Client: The target is an MGMT family protein from Bacteria candidate phyla: MQPRSDFTKAVYAEIAKVPAGSVISYSQLAVWCGHPGAARVVGQIAHFGDPLLPWHRLVYADGRLAHGYVPGGPTQQKQLLIAEGVRFSNDKVIMKEYQL

The starting minibinder is: MKVVLSKEELLKILKEKGEDALMDELEEIVEKIMNLPDEEKKKYALKAARVLAVLQGYGEEVDRIFLVLLDNFPEYSDEIIEIYNEN

This is the structural model for those sequences.
């Protein structure tokens, strides 16, 4: 089930490069992949995307977690990020510290 | 005959027949567009993108159908994405 659009391919390629202990935002990824206004499309690609990719490292620009993160919602996303050394303040990722 | 239903027609299907029926209709629309002559495909792919943009958030299956549209028309993907994001 390979993605066919250049944008979708770029999103897959860029998320695959995000190392453990770092995060990026949906809008940052949309910009990197050539469509600055397409943060929602990035979210849709992530939601339905290959589950082996590190989509848990994708967060909102202010550090909020995705309420729709699959499989276990923001609680599961938070646990995965904490296991990688990411720290939180008021349930938001400390983006100044962890955003690439 | 009719390739892309209006927003109002699609919302009526959702209200009267449920999400599964809306899903079936949206999938049929994409298939109809794929079977059009090449010179017609762009017009209707962009039209479908506008309808799907209005339906954003009505359900995960609507969002999945947008990605199906995007993947089946890679040659128009930049325009499809821009239309979808104009909200």
């Amino acid at each position: 089930m390979q993605p066919r659009s250049d944008f979708t391919k770029a999103v897959y390629a860029e998320i695959a490069k995000v190392p453990a202990g770092s995060v990026i935002s949906y809008s940052q990824l949309a910009v990197w992949c050539g469509h600055p206004g397409a943060a929602r499309v990035v979210g849709q690609i992530a939601h339905f995307g290959d589950p082996l990719l590190p989509w848990h490292r994708l967060v909102y620009a202010d550090g909020r977690l995705a309420h729709g993160y699959v499989p276990g919602g923001p609680t599961q996303q938070k646990q995965l990020l904490i296991a990688e050394g990411v720290r939180f303040s008021n349930d938001k990722v400390i983006m100044k510290e962890y955003q690439l | 005959m009719k390739v892309v239903l209006s927003k109002e027609e699609l919302l009526k299907i959702l209200k009267e027949k449920g999400e599964d029926a809306l899903m079936d209709e949206l999938e049929e629309i994409v298939e109809k567009i794929m079977n059009l002559p090449d010179e017609e495909k762009k017009k209707y792919a962009l039209k479908a993108a506008r309808v799907l943009a209005v339906l954003q958030g009505y359900g995960e299956e609507v969002d999945r159908i947008f990605l199906v549209l995007l993947d089946n028309f890679p040659e128009y993907s930049d325009e499809i994405i821009e239309i979808y994001n104009e909200n």

Consultant: All the structures and binding effects discussed here are computed predictions rather than measurements.

Client: How does the first round go, with D63M+I81T in the binder?

Consultant: It scores below the starting design. Binder D63 forms a salt bridge with target R40 and a hydrogen bond to Q44, while I81 rests against target F7 and H35. The variant has no reliable pose. Losing the charge or shrinking the hydrophobic side chain could each be responsible, so the start remains the working design.

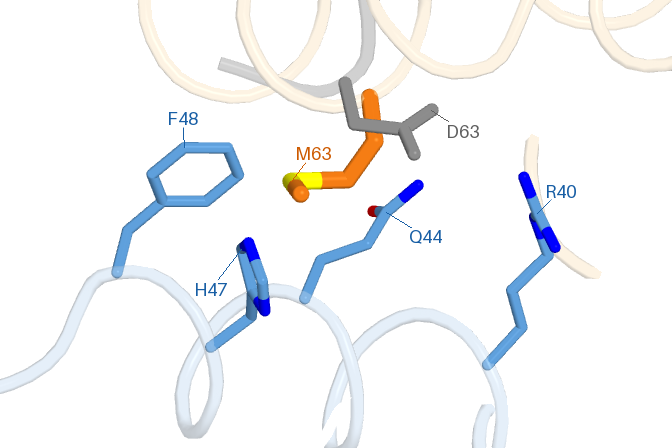
D63M overlaid on the earlier pose near target R40, Q44, H47 and F48, with the old side chain gray, the new one orange and target residues blue. In every panel, a dashed line is a polar contact in that particular model; a bond that most other predictions lack is treated as absent in the text.

Client: What about G57N+D78Y?

Consultant: This pair underperforms in silico, with no dependable placement. Binder G57 is a loop residue grazing target R40, and D78, in helix 5, hydrogen-bonds to target H35. Asparagine may restrict the loop, and tyrosine may be too bulky to keep that bond.

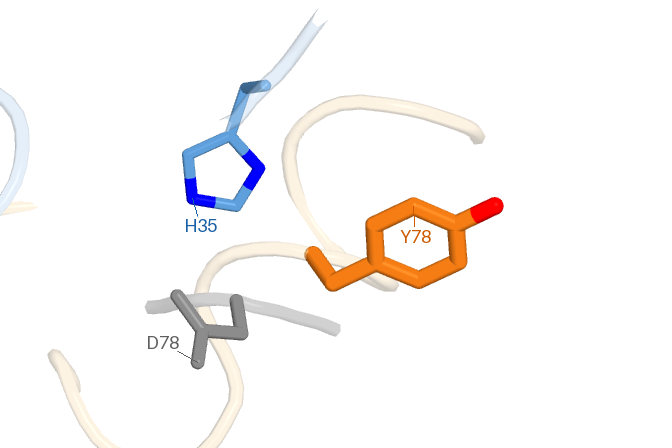
D78Y beside target H35.

Client: And F66Y+D78N?

Consultant: The modelled interaction gets much weaker. Binder F66, in helix 4, lies against target V41, where an added hydroxyl could be awkward to bury. Asparagine keeps the size of D78 but removes its charge beside target H35. Without a trustworthy pose, both explanations are inferences.

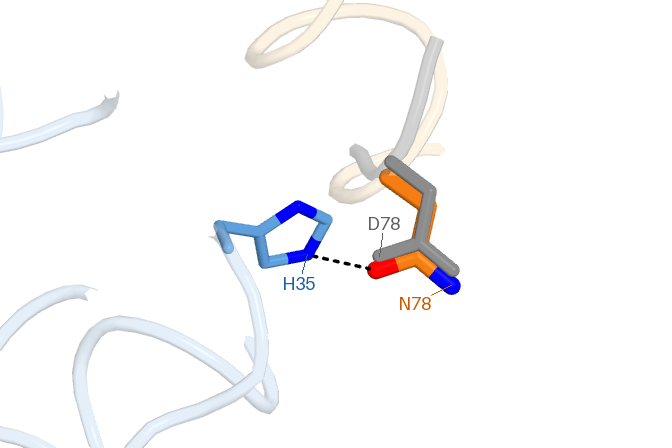
D78N with target H35.

Client: What does E60Q+D78L do?

Consultant: It is predicted to be very damaging, and its placement is uncertain. Binder E60 and D78 hydrogen-bond to target H47 and H35, respectively. Both carboxylates go, and leucine's side chain cannot hydrogen-bond at all. Acids may suit these histidines, though neither substitution is tested alone.

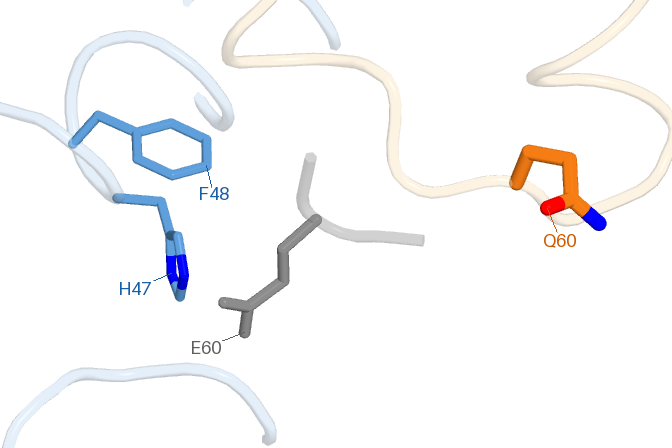
E60Q superimposed on the earlier pose, near target H47 and F48.

Client: How does Q56A+I81M compare?

Consultant: It scores below the working design. Alanine removes the side chain with which binder Q56 leans on and hydrogen-bonds to target R40. Methionine stays hydrophobic but may fit target F7 and H35 less snugly than isoleucine. No reliable pose emerges to check this.

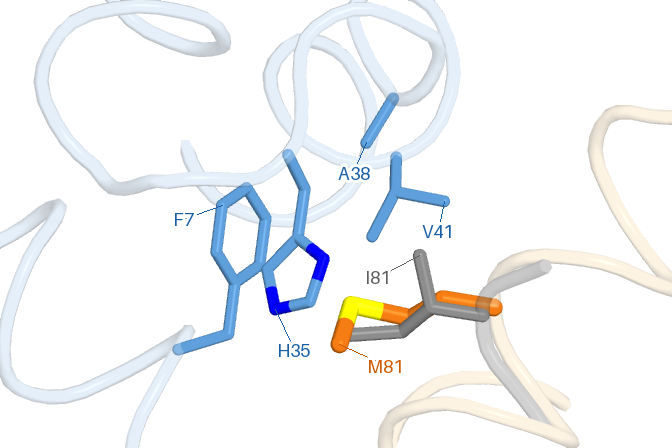
I81M among target F7, H35, A38 and V41.

Client: What happens with E60V+D71Y?

Consultant: It underperforms badly in silico and finds no convincing position. Valine cannot keep binder E60's hydrogen bond to target H47. Binder D71 sits against target R4, with a backbone hydrogen bond, and tyrosine puts a bulky neutral ring where an acid probably complements the arginine.

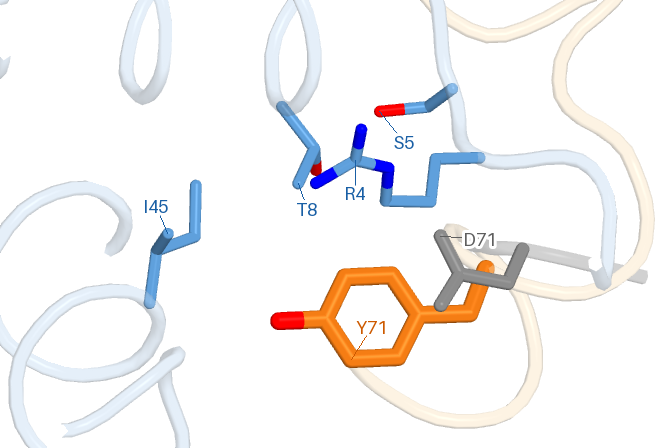
D71Y near target R4, S5, T8 and I45.

Client: And L70A+N85R?

Consultant: The pair scores far below the working design. Binder L70 only brushes target S5 and T8, so alanine gives up little direct contact. N85 nestles against target G37 and A38, where a long, positive arginine may be hard to accommodate. The pose is too uncertain to confirm that.

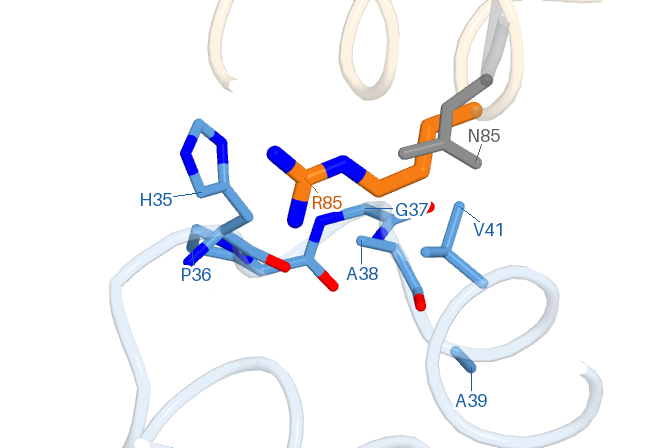
N85R laid over the earlier pose, with target H35, P36, G37, A38, A39 and V41.

Client: What comes of L67K+N85D?

Consultant: A much weaker modelled interaction, with no settled pose. Binder L67 fits against target Q44, I45 and F48, a largely hydrophobic patch where lysine's charge is probably costly. Aspartate adds another charge by target G37 and A38, neither of which can balance it.

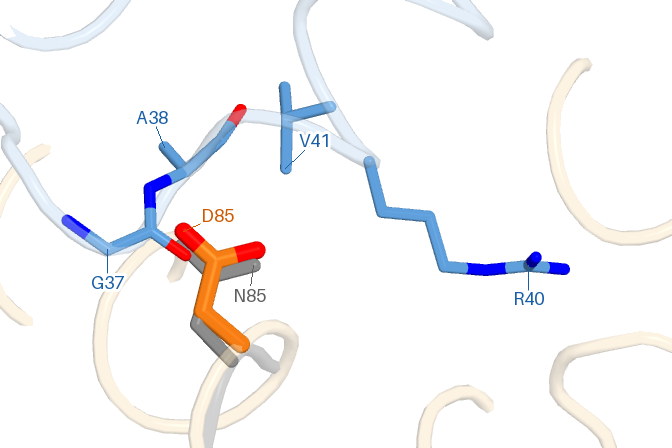
N85D placed on the earlier pose, beside target G37, A38, R40 and V41.

Client: How about F66W+L70Q?

Consultant: These substitutions are predicted to be highly damaging. Tryptophan, like tyrosine earlier, may outgrow binder F66's place against target V41. Glutamine brings a polar group toward target S5 and T8, but no dependable pose shows it bonding there. The working design is still the starting one.

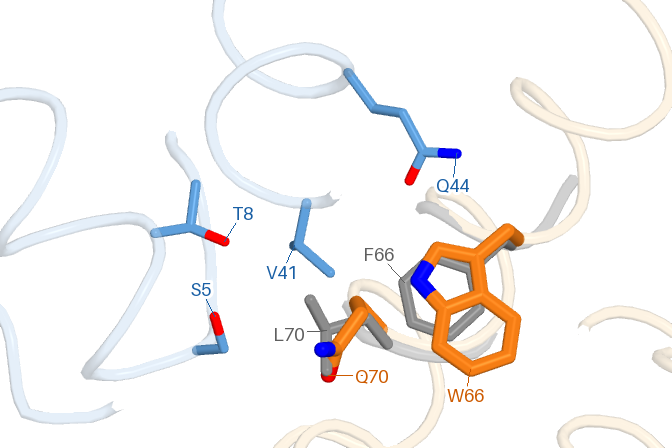
L70Q and F66W overlaid on the earlier pose, with target S5, T8, V41 and Q44.

Client: What about L70D+N85S?

Consultant: It outperforms the working design in silico and replaces it. Binder D70 hydrogen-bonds to target S5, which leucine merely skimmed, and the small S85 keeps contact with target A38 while leaving G37. Elsewhere, binder D71 gains a hydrogen bond to target R4's backbone, and Q56's bond to target R40 becomes a backbone one. Binder D63 loses its bond to target Q44, and L67 leaves target F48. The short carboxylate plausibly suits S5's hydroxyl, but the credit belongs to the pair.

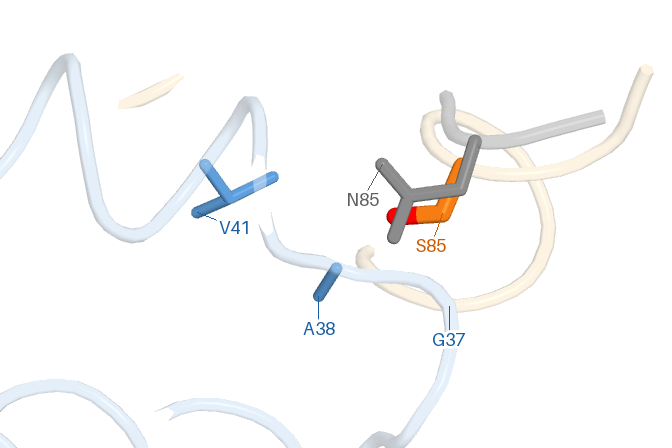
N85S next to target G37, A38 and V41.

Client: How does Q56E+Y84F fare on that design?

Consultant: The modelled interaction gets stronger, so both carry forward. Binder E56 forms a salt bridge with target R40 and a hydrogen bond to Q44, while binder D63 gives up its own bridge to R40. Position 84 grazes target V41 with or without its hydroxyl.

Binder F66 now reaches target I45, L67 trades target Q44 for F48, and D70 adds a hydrogen bond to target T8. This reseating of helix 4 may matter as much as the new charge.

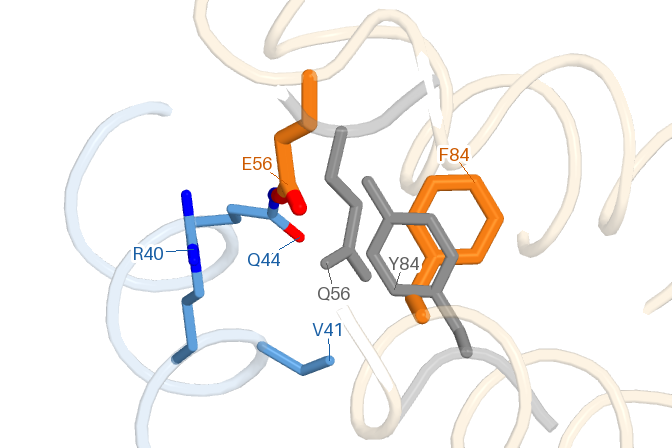
Q56E and Y84F with target R40, V41 and Q44.

Client: And A21V+E56Q?

Consultant: It scores below the working design and is dropped. Binder position 21, in helix 2, has no lasting target contact either way. Q56 lies against target R40 and hydrogen-bonds to it, but the salt bridge and the bond to Q44 go. Binder E60 gains contact with target H47, and D63 with target Q44. However, binder F66 leaves target I45, D70 loses its bond to T8, and P74 leaves S5. Either substitution could cause that shift.

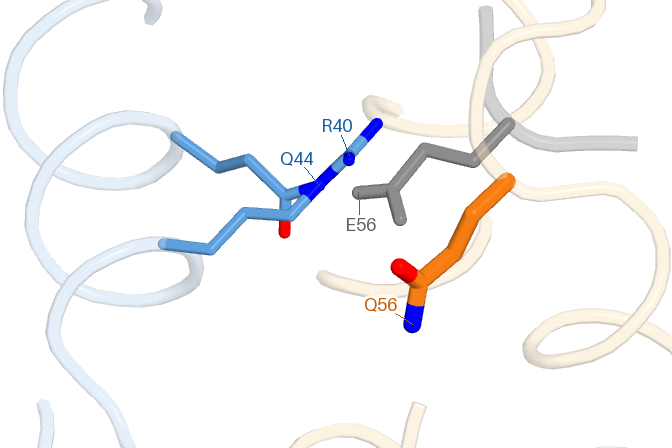
E56Q beside target R40 and Q44.

Client: What does E60R+D70S give?

Consultant: It underperforms severely in silico, with no reliable placement. Binder E60 only skims target H47 and F48 in the working design, but arginine reverses its charge and adds bulk. Serine may be too short to maintain binder D70's hydrogen bonds to target S5 and T8.

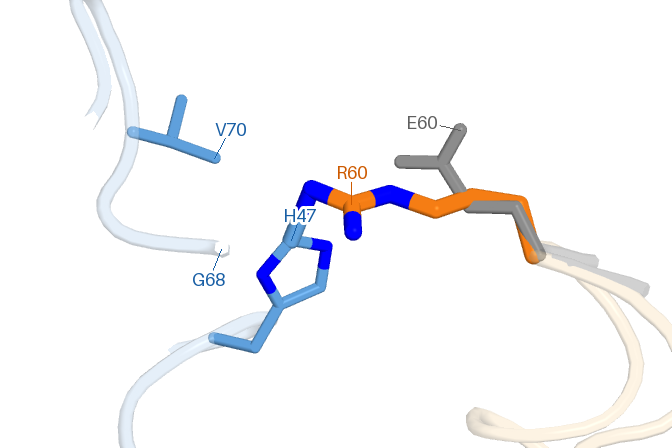
E60R near target H47, G68 and V70.

Client: How about L67Y+N87I?

Consultant: That is predicted to be very damaging, and the pose is unresolved. Tyrosine may not fit where binder L67 meets target I45 and F48. The binder's terminal N87 has a backbone hydrogen bond to target R40, so the effect of changing its side chain is less clear.

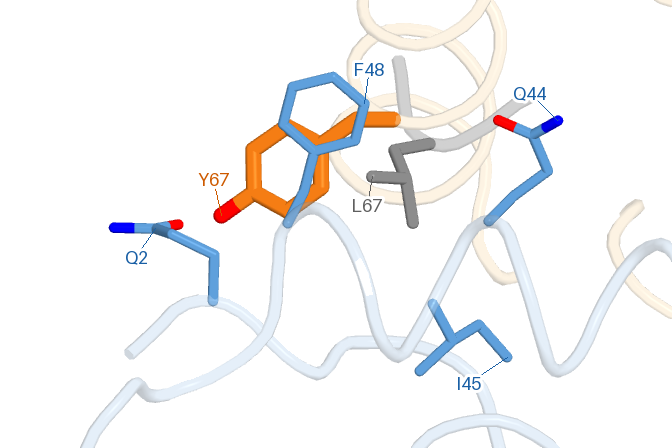
L67Y with target Q2, Q44, I45 and F48.

Client: And E60H+L67F?

Consultant: The modelled interaction weakens sharply. Binder H60 has no persistent target contact, where glutamate lightly touched target H47 and F48. Binder F67 loses target I45 and only grazes F48. Phenylalanine is hydrophobic too, which suggests that leucine's shape matters here.

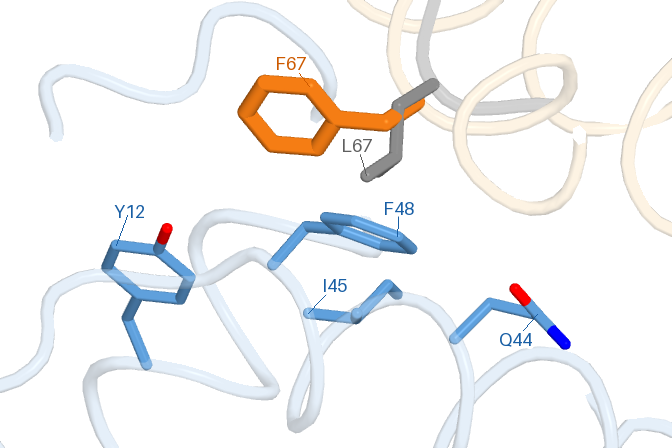
L67F among target Y12, Q44, I45 and F48.

Client: What happens with L5K+E56Q?

Consultant: It scores far above the working design and takes its place. Binder Q56 gives up the salt bridge but lies against target R40, with a backbone hydrogen bond to it, and keeps the bond to Q44. Binder E60 settles against target H47, and L67 regains target Q44.

Binder position 5, in a loop, makes no lasting target contact as leucine or lysine. Since E56Q also appears in the lower-scoring pair with A21V, the partner substitution seems to matter, perhaps through the binder's fold or overall charge. The contacts do not explain so large a gain.

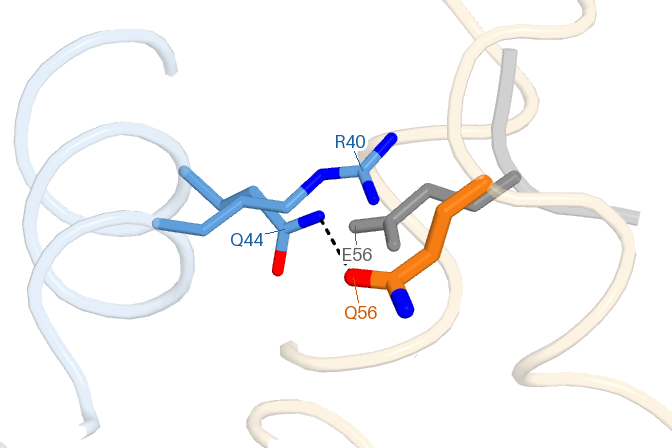
E56Q with target R40 and Q44.

Client: Which design is best overall?

Consultant: This last one, which scores far above the start and has a confidently predicted interface. It carries L5K+L70D+Y84F+N85S, with position 56 back to glutamine: MKVVKSKEELLKILKEKGEDALMDELEEIVEKIMNLPDEEKKKYALKAARVLAVLQGYGEEVDRIFLVLDDNFPEYSDEIIEIFSEN

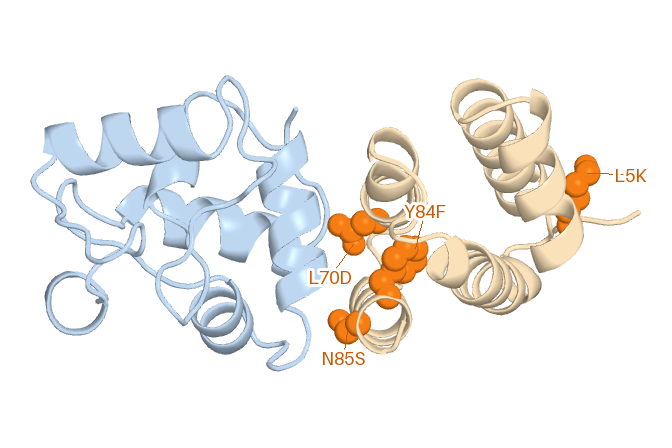
The final complex, with the target pale blue, the binder pale orange and side chains that differ from the start as orange spheres.

Client: So what does this target want from a binder?

Consultant: The predictions favor a hydrophobic center on binder helix 4: F66 against target V41 and I45, and L67 against target Q44, I45 and F48. Binder D63 and R64 also flank F48, while I81 covers target F7 and H35.

Around that center, they favor acids as hydrogen-bond partners: binder E60 for target H47, D70 for S5 and T8, and D78 and E82 for H35. Binder D71 and P74 rest against target R4, and S77 bonds to S5. Position 56 suits glutamine or glutamate by target R40 and Q44, depending on the rest of the binder, and the best design needs no salt bridge there. It also has a small neutral residue at 85 and lysine at 5, away from the interface.

The predictions argue against larger rings at binder position 66, rings or lysine at 67, arginine or aspartate at 85, and replacing the acids at 60, 70, 71 or 78. Every substitution comes paired with another, so each of these preferences is an inference.